# Mutations at the interface between a minibinder and a nitroreductase family protein

An arginine in a loop near the target's N terminus meets the starting binder in different ways, pairing with acidic side chains and hydrogen bonding to the backbone. The target is a nitroreductase family protein from an unclassified Anaerobiospirillum, and the binder is a helical miniprotein of 76 residues.

Target sequence: MNFNDLLSSRYSCRKFAPTALEKETIDQLLQAGRLAPSACNAQPYFFYAVGPESMARLDECRKWYGAPNMILGCIDTEDYGWQRESDGAVFSSFDIGLAMSQMALKATELNLGSCFIASFDPEQIKRILGLPEYHMPYIALVLGHAQMGPNDNHYLRQSPDKLYSLMP

Starting binder sequence: GLTAEERRQARAELLTPEGQAAGLAIFRQQMPGSRLTDEEFLQRFRAELQSPVDDEIDPDLDDFVENGNLVNMLFQ

The two are predicted to dock like this:
């Protein structure tokens, strides 16, 4: 699969087979995230790879499309990374987005389904997984063998003239 | 959570003019600065509701119906 095919093929999968992913597969996804750039190379985040037993416990706080695995991206509340002096902006959530986008593309290259989930209660996840107080769950990427293809909304992309302009 | 029958009924109701108006109102409340036109949002909303789904488990629809959360229902 070439890179353009990869970009086109990634979609938000909403139904998964229960078969758990192998540790080697999870390691490849995490490695794809480790290679992402970050502001000042600070890497101001932490990832939890969550397996099927913990996923079953997480059903208490919401349903995860039957996914057997998840990678949970956390902000470190004691280290937001680089802060831009001119306006005070921090980039930890941006850096997580770079890393986890690479994980989702890697999952697609491995013929896996994936889906980002933002709608959850971070405090419930922290309690269920026993996370340290300074790891704030920010975004989840659920993973598994896909049992459903993309929905029609996947193909609705904003026209280029509403998204970018070329400056000479 | 909703039952499968309740999910099918909710999708049908959300696709009526009244349901689409309710979805649009929630969109404008949650994303008041969005540059999407009403029709651009409604195109996404209808496309999601008309796509193949598993009526037995649909946590995004449940979350939208119960709590008004659009984010994962439309996350693409």
């Amino acid at each position: 699969m070439n890179f353009n095919d990869l970009l086109s093929s990634r979609y938000s999968c909403r139904k998964f087979a229960p078969t758990a992913l192998e540790k080697e597969t999870i390691d490849q996804l995490l490695q794809a995230g480790r290679l992402a750039p970050s502001a000042c190379n600070a890497q101001p985040y932490f990832f939890y790879a969550v397996g099927p037993e913990s996923m079953a416990r997480l059903d208490e706080c919401r349903k995860w499309y039957g996914a057997p695995n998840m990678i949970l991206g956390c902000i470190d509340t004691e280290d937001y990374g680089w802060q831009r002096e001119s306006d005070g902006a921090v980039f930890s959530s941006f850096d997580i987005g770079l890393a986890m986008s690479q994980m989702a593309l890697k999952a697609t290259e491995l013929n896996l389904g994936s889906c980002f989930i933002a709608s959850f209660d971070p405090e419930q996840i922290k309690r269920i997984l026993g996370l340290p107080e300074y790891h704030m769950p920010y975004i989840a990427l659920v993973l598994g063998h896909a049992q459903m293809g993309p929905n029609d909304n996947h193909y609705l992309r904003q026209s280029p003239d509403k998204l970018y302009s070329l400056m000479p | 959570g909703l039952t499968a029958e309740e999910r099918r009924q909710a999708r049908a109701e959300l696709l009526t003019p009244e349901g689409q108006a309710a979805g649009l109102a929630i969109f404008r409340q949650q994303m008041p600065g969005s540059r999407l036109t009403d029709e651009e949002f409604l195109q996404r909303f209808r496309a999601e509701l008309q796509s193949p789904v598993d009526d037995e488990i649909d946590p995004d629809l449940d979350d939208f119906v119960e709590n008004g959360n659009l984010v994962n229902m439309l996350f693409q």

All structures and binding effects described here are computed, not measured. The arginine, target Arg14, forms salt bridges with binder Glu48 and Asp60 and bonds to the backbone of binder Asn72 and Phe75. Binder helix 3 lies along target Asn151 to Leu156, while helix 5 meets target Phe116 to Ser119. Each round mutates the working design, the best so far, and is compared with it.

## Round 1: Q43D + V53I

Binder Gln43, in helix 3, grazes target Leu156, and loop residue Val53 grazes target Met148. The pair is predicted to be neutral and is not kept. Asp43 and Ile53 make the same marginal contacts, suggesting that neither contributes much to the interface.

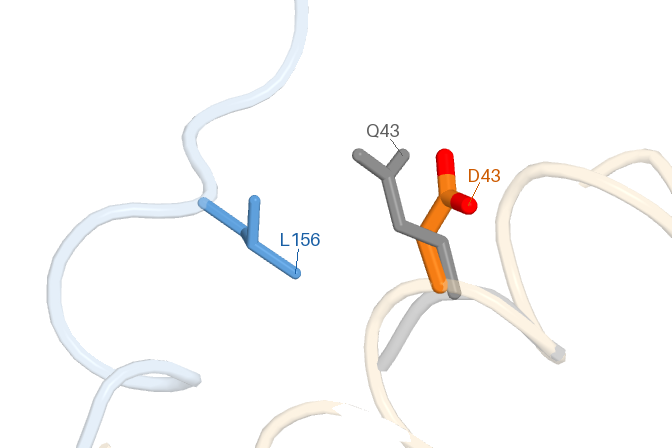
Q43D beside target Leu156, with the old side chain in gray, the new one in orange and the target in blue. In every panel, a dashed line is a polar contact in that particular model; the text follows the consensus of the predictions, so the two can differ.

## Round 2: V53I + F75K

V53I recurs with a mutation of binder Phe75, which rests against target Phe116 and bonds through its backbone to target Ser12 and Arg14. The predicted effect is strongly negative. No reliable binding mode emerges. Since V53I was tolerated in round 1, the likelier cause is a charged lysine replacing a hydrophobic contact.

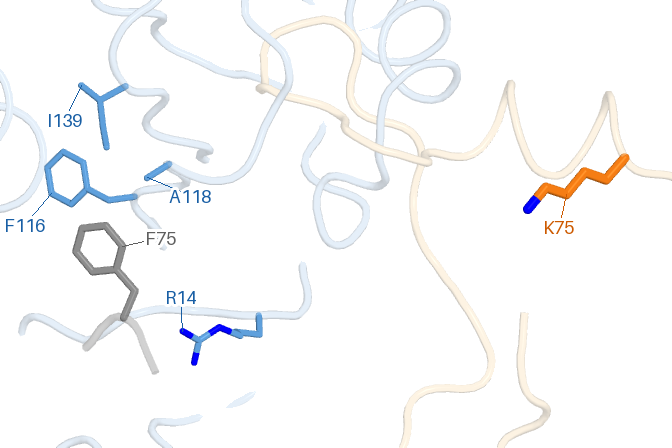
F75K overlaid on the earlier pose, with target Arg14, Phe116, Ala118 and Ile139.

## Round 3: L36E + L74H

Binder Leu36, in a loop, lightly contacts target Gln158, while Leu74, in helix 5, brushes target Arg14 and Asn153. The combination is computed to be highly unfavorable. The variant cannot be placed with confidence. Such faint contacts do not explain the loss, although the leucines may support the binder's own fold.

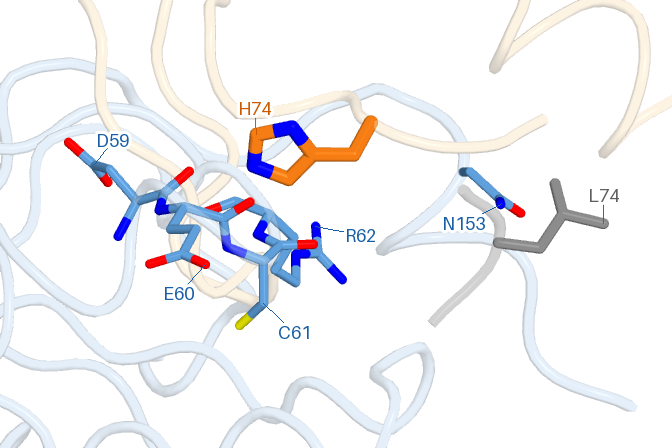
L74H overlaid on the earlier pose, with target Asp59 to Arg62 and Asn153.

## Round 4: E40Y + A47R

In binder helix 3, Glu40 forms a salt bridge with target Lys162, and Ala47 sits against target Asp152 and Asn153. These mutations are predicted to impair binding. The resulting pose is uncertain, and either removal of the acid or crowding by the long arginine could be responsible.

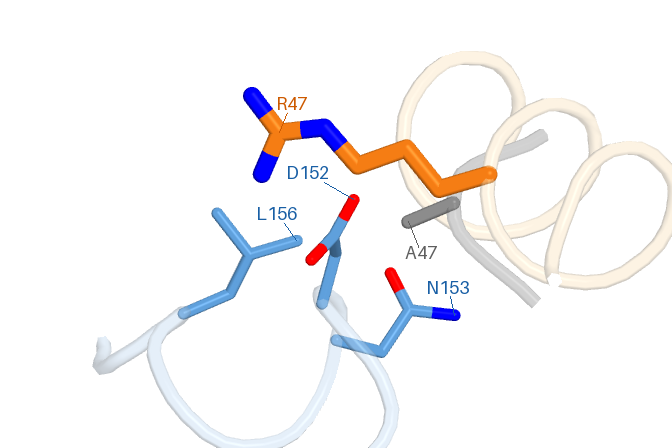
A47R near target Asp152, Asn153 and Leu156.

## Round 5: L74R + Q76Y

Binder Leu74 lies at the interface margin. The terminal Gln76 contacts target Asn151, Asn153 and His154, and its backbone bonds to target Arg10 and Arg157. The pair is predicted to be tolerated, without a gain, so the working design stands.

Arg74 remains marginal. Tyr76 keeps those backbone bonds and adds others to target Ser12 and His154, but binder Glu48 loses its salt bridge and Asp63 its bond to target Ser119. Gains and losses may cancel.

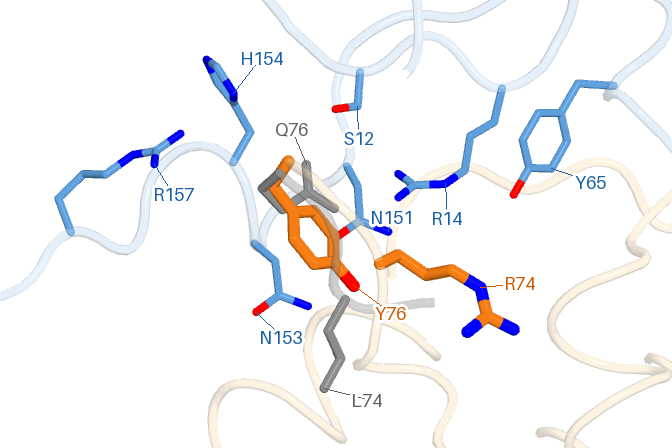
L74R + Q76Y among target residues including Ser12, Arg14, Tyr65, His154 and Arg157.

## Round 6: V53A + I57N

Both positions lie in the binder loop before helix 4, where Val53 skims target Met148 and Ile57 has no persistent partner. The change is predicted to be beneficial and is carried forward.

Ala53 still skims Met148, and Asn57 now approaches target Lys63, Tyr65 and Gly66. The links from binder Glu48 to target Arg14 and from binder Gln76 to target Asn151 disappear. The contacts do not readily explain the gain; a less hydrophobic loop may suit this edge of the site.

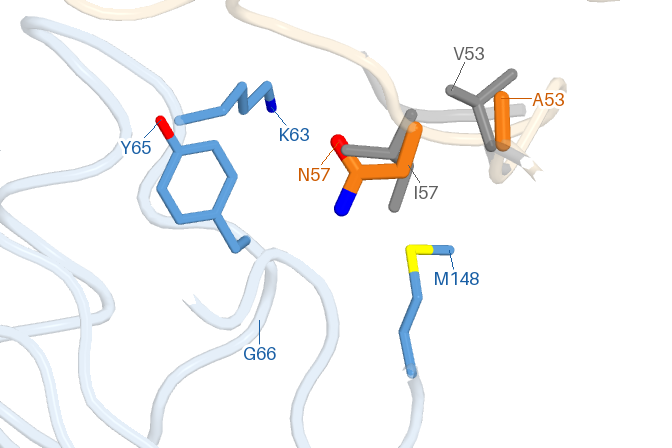
V53A + I57N with target Lys63, Tyr65, Gly66 and Met148.

## Round 7: D54R + L74Y

Binder loop residue Asp54 forms a salt bridge with target Lys15, while Leu74 only just reaches target Asn153. The predicted effect is negative. Arg54 loses the bridge and sits near target Arg14, Tyr74 stays peripheral, and binder Ala47 loses its packing. Charge repulsion is a plausible cause, though it is not tested alone.

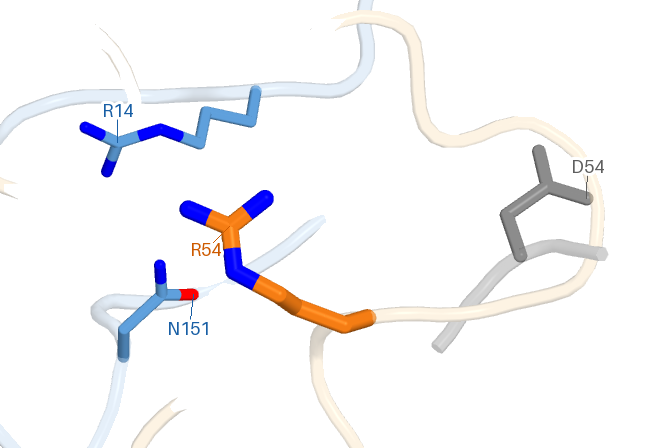
D54R near target Arg14 and Asn151, with the old binder overlaid on the new pose.

## Round 8: E40I + S51L

Binder Glu40 pairs with target Lys162. Ser51, just past helix 3, hydrogen bonds to target Asn151 and the backbone of Asp152. Replacing both is predicted to be severely damaging, and no dependable pose results. Neither hydrophobic side chain can reproduce those polar interactions, which may account for the loss.

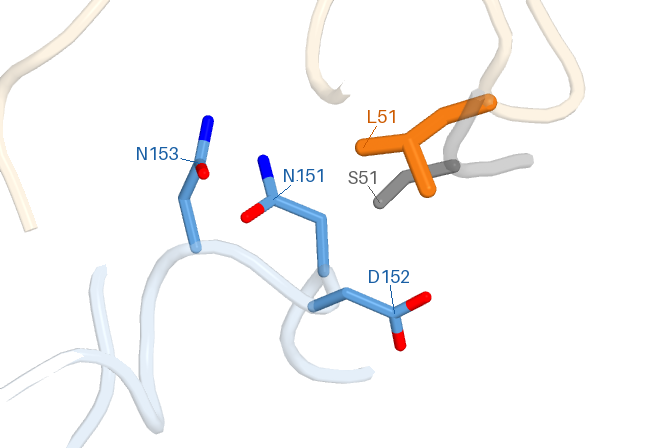
S51L beside target Asn151, Asp152 and Asn153.

## Round 9: N72Q

Binder Asn72, in helix 5, hydrogen bonds to the backbone of target Phe116, Ala118 and Ser119 and lies against Ile117. Lengthening it by a methylene is predicted to improve binding, and Gln72 joins the working design.

Glutamine preserves these contacts. Target Ser119 gains a hydrogen bond from binder Asn69 and loses close packing with binder Val71. The longer amide may let the helix settle more comfortably against the same backbone groups.

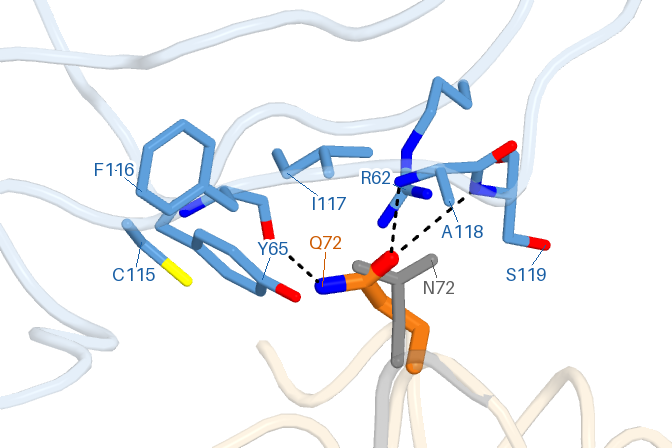
N72Q with target Arg62, Tyr65 and Cys115 to Ser119.

## Round 10: D58S + Q72N

Binder loop residue Asp58 has no stable target contact, while Gln72 bonds to the target backbone around Ala118. The pair is computed to be unfavorable. Ser58 finds no partner, Asn72 retains the backbone bonds, and binder Ser51 loses its bond to target Asn151. Given round 9, the shorter amide is the likely cause.

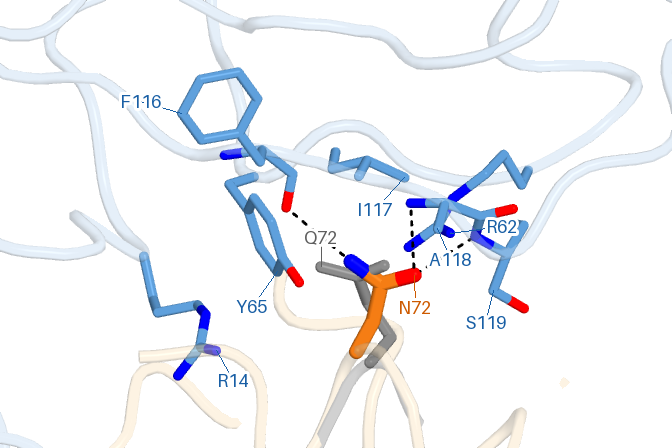
Q72N with target Arg14, Arg62, Tyr65 and Phe116 to Ser119.

## Round 11: R44H + V71L

Binder Arg44, in helix 3, lies across target Asn153 and Leu156, and Val71, in helix 5, grazes target Ser119. These mutations are predicted to be strongly deleterious. With no trustworthy pose, the cause is open: histidine may lack arginine's reach, or leucine may crowd helix 5.

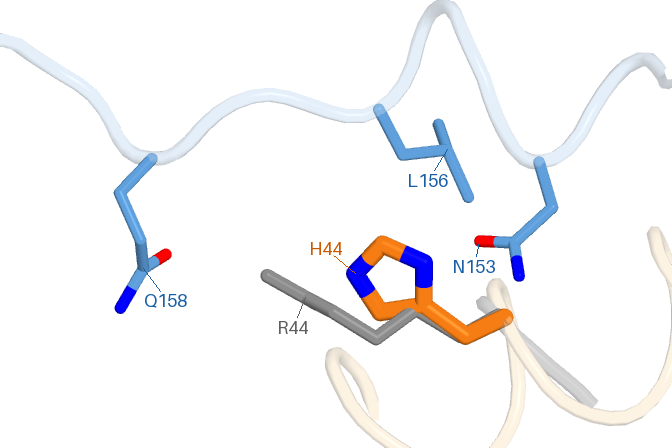
R44H overlaid on the earlier pose, with target Asn153, Leu156 and Gln158.

## Round 12: P52M + F75V

Binder loop residue Pro52 brushes target Met148, and Phe75 leans on target Phe116. The variant is predicted to impair binding. Met52 makes no lasting contact, while Val75 keeps its backbone bond to target Arg14 but loses Ser12 and Phe116. Valine may be too short, and removing proline may also loosen the loop.

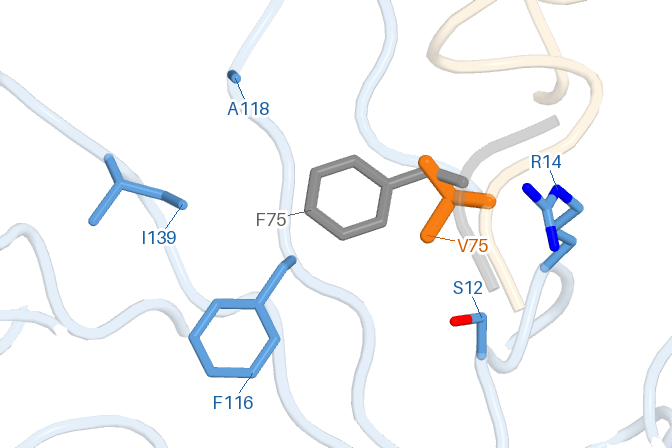
F75V with target Ser12, Arg14, Phe116, Ala118 and Ile139.

## Round 13: A47V

Binder Ala47 presents its methyl group to target Asp152 and Asn153. Valine here is predicted to be neutral and is not adopted. It contacts target Asn151 and Asn153, and binder Arg44 and Glu48 gain hydrogen bonds to Asn153. Lost links from binder Ser51 to target Asp152 and from binder Asp60 to target Arg62 may offset these gains.

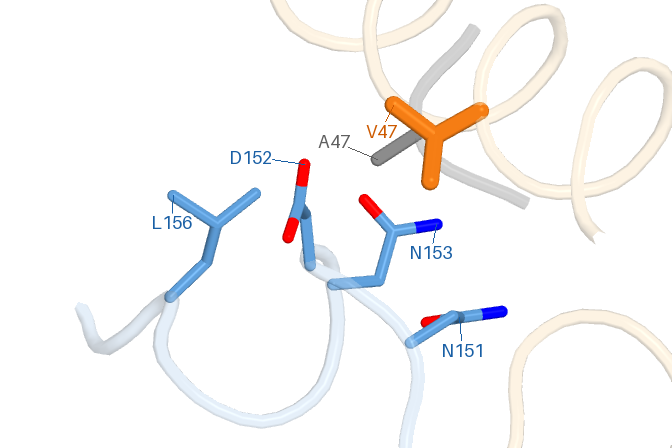
A47V beside target Asn151, Asp152, Asn153 and Leu156.

## Round 14: E40Q + A47Y

The binder positions involved are again Glu40, paired with target Lys162, and Ala47, against target Asp152 and Asn153. The predicted effect is negative. Tyr47 extends its packing to target Leu156, but Gln40 forms no salt bridge and binder Asn69 releases target Ser119. The added packing apparently does not compensate.

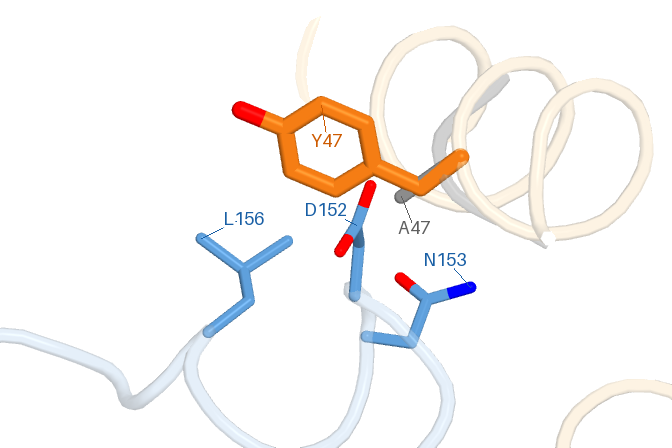
A47Y with target Asp152, Asn153 and Leu156.

## Round 15: E40R

This single mutation reverses the charge of binder Glu40, the partner of target Lys162. It is predicted to be deleterious. Arg40 has no persistent contact, although binder Gln43 now packs against target Leu156. The result suggests that an acid suits this position near the target's lysine.

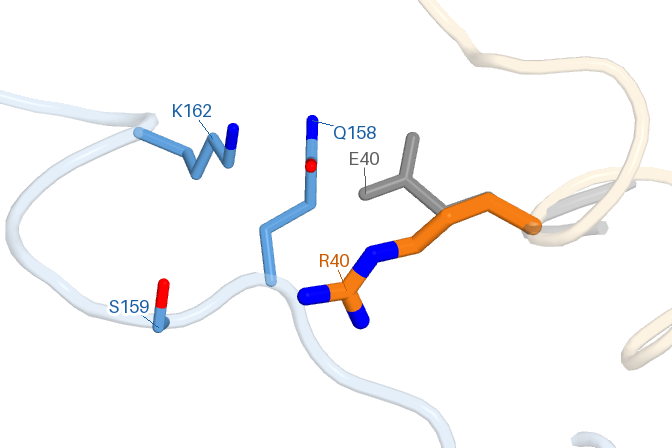
E40R near target Gln158, Ser159 and Lys162.

## Round 16: A47V + D58S

Binder Ala47 touches target Asp152 and Asn153, whereas Asp58 has no regular partner. Together the mutations are predicted to be advantageous, and both are retained.

Val47 spans target Asn151 to Asn153, and binder Arg44 and Glu48 bond to Asn153. Ser58 packs against target Tyr65, whose backbone now bonds to that of binder Asn57. The binder's Glu40 salt bridge and Ser51 hydrogen bonds are lost. Because A47V alone was neutral, D58S appears to contribute in this context, perhaps by letting the loop lie closer to Tyr65.

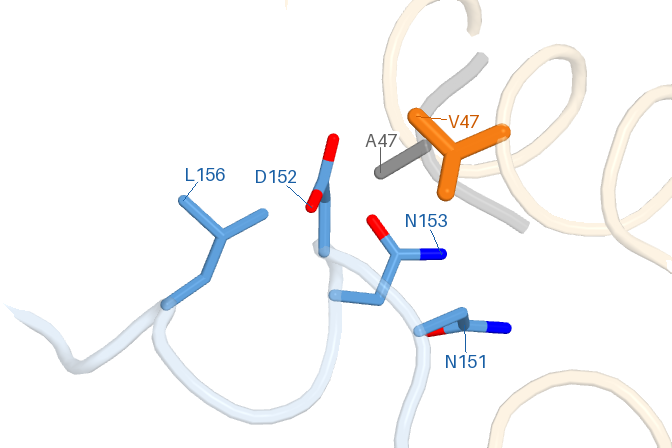
A47V with target Asn151 to Asn153 and Leu156.

## Round 17: E40Y + P52I

Binder Glu40 now lacks a stable partner, and Pro52 still brushes target Met148. The pair is computed to be unfavorable. Tyr40 only skims target Leu156 to Gln158, and Ile52 makes no lasting contact. Packing is lost at target Lys15, Tyr65 and His154. Losing either proline's rigidity or the acid's longer-range attraction could be the cause.

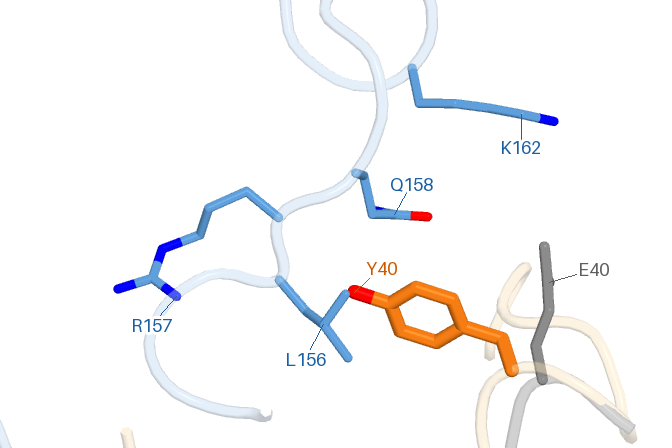
E40Y near target Leu156, Arg157, Gln158 and Lys162.

## Round 18: R7K + F75I

Binder Arg7, in helix 1, grazes target Lys63, while Phe75 contacts target Phe116 and bonds through its backbone to Ser12 and Arg14. The predicted effect is positive, and both mutations enter the working design.

Ile75 loses the Ser12 bond but keeps Arg14 and, unlike valine, still reaches Phe116. Lys7 lies near the like charge of target Lys63, which gains a salt bridge with binder Asp62. Binder Gln72 trades a hydrogen bond to target Ser119 for one to Tyr65. Preserved hydrophobic packing and the new bridge may explain the gain, but neither mutation can be credited alone.

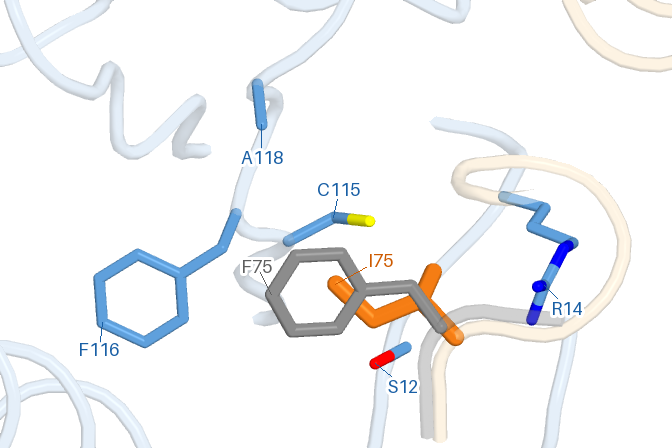
F75I with target Ser12, Arg14, Cys115, Phe116 and Ala118.

## The design with R7K + A47V + V53A + I57N + D58S + N72Q + F75I

This working design is the best overall. It is predicted to bind far better than the starting design, and its interface is modelled with confidence.

Final binder sequence: GLTAEEKRQARAELLTPEGQAAGLAIFRQQMPGSRLTDEEFLQRFRVELQSPADDENSPDLDDFVENGNLVQMLIQ

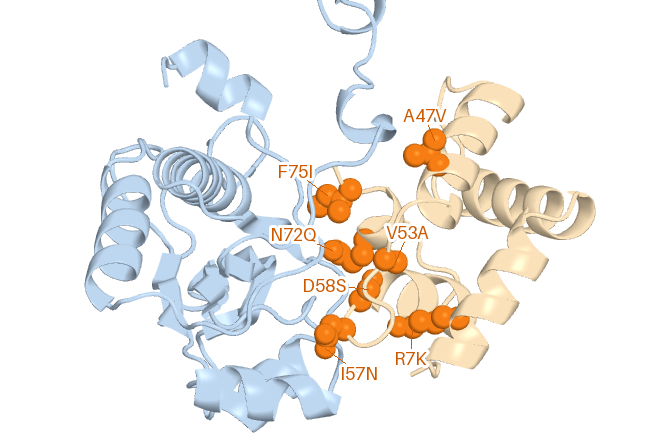
The whole final complex, with the target in pale blue, the binder in pale orange and side chains that differ from the start as orange spheres.

## What the predictions favor against this target

The predictions favor a binder whose C-terminal backbone hydrogen bonds to target Arg10, Ser12 and Arg14. Glutamine is preferred to asparagine at binder position 72, facing the backbone of target Phe116 and Ala118. Position 75 appears to need a hydrophobic side chain long enough to reach Phe116, such as isoleucine or phenylalanine.

Binder Asp60, Asp62 and Asp63 complement target Arg14, Lys63 and Arg62, respectively, although these acids are never varied. Small polar residues at binder positions 57 and 58, followed by Pro59, fit against target Tyr65. On helix 3, Arg44, Val47 and Glu48 provide packing and hydrogen bonds around target Asn153.

The predictions disfavor replacing binder Glu40, or placing a positive charge at positions 54 or 75. Variants with large residues at 47 or 51, or without Leu36, Arg44, Pro52 or Val71, also fare worse. Apart from E40R, these cautions rest on paired mutations, so the contribution of each position remains an inference.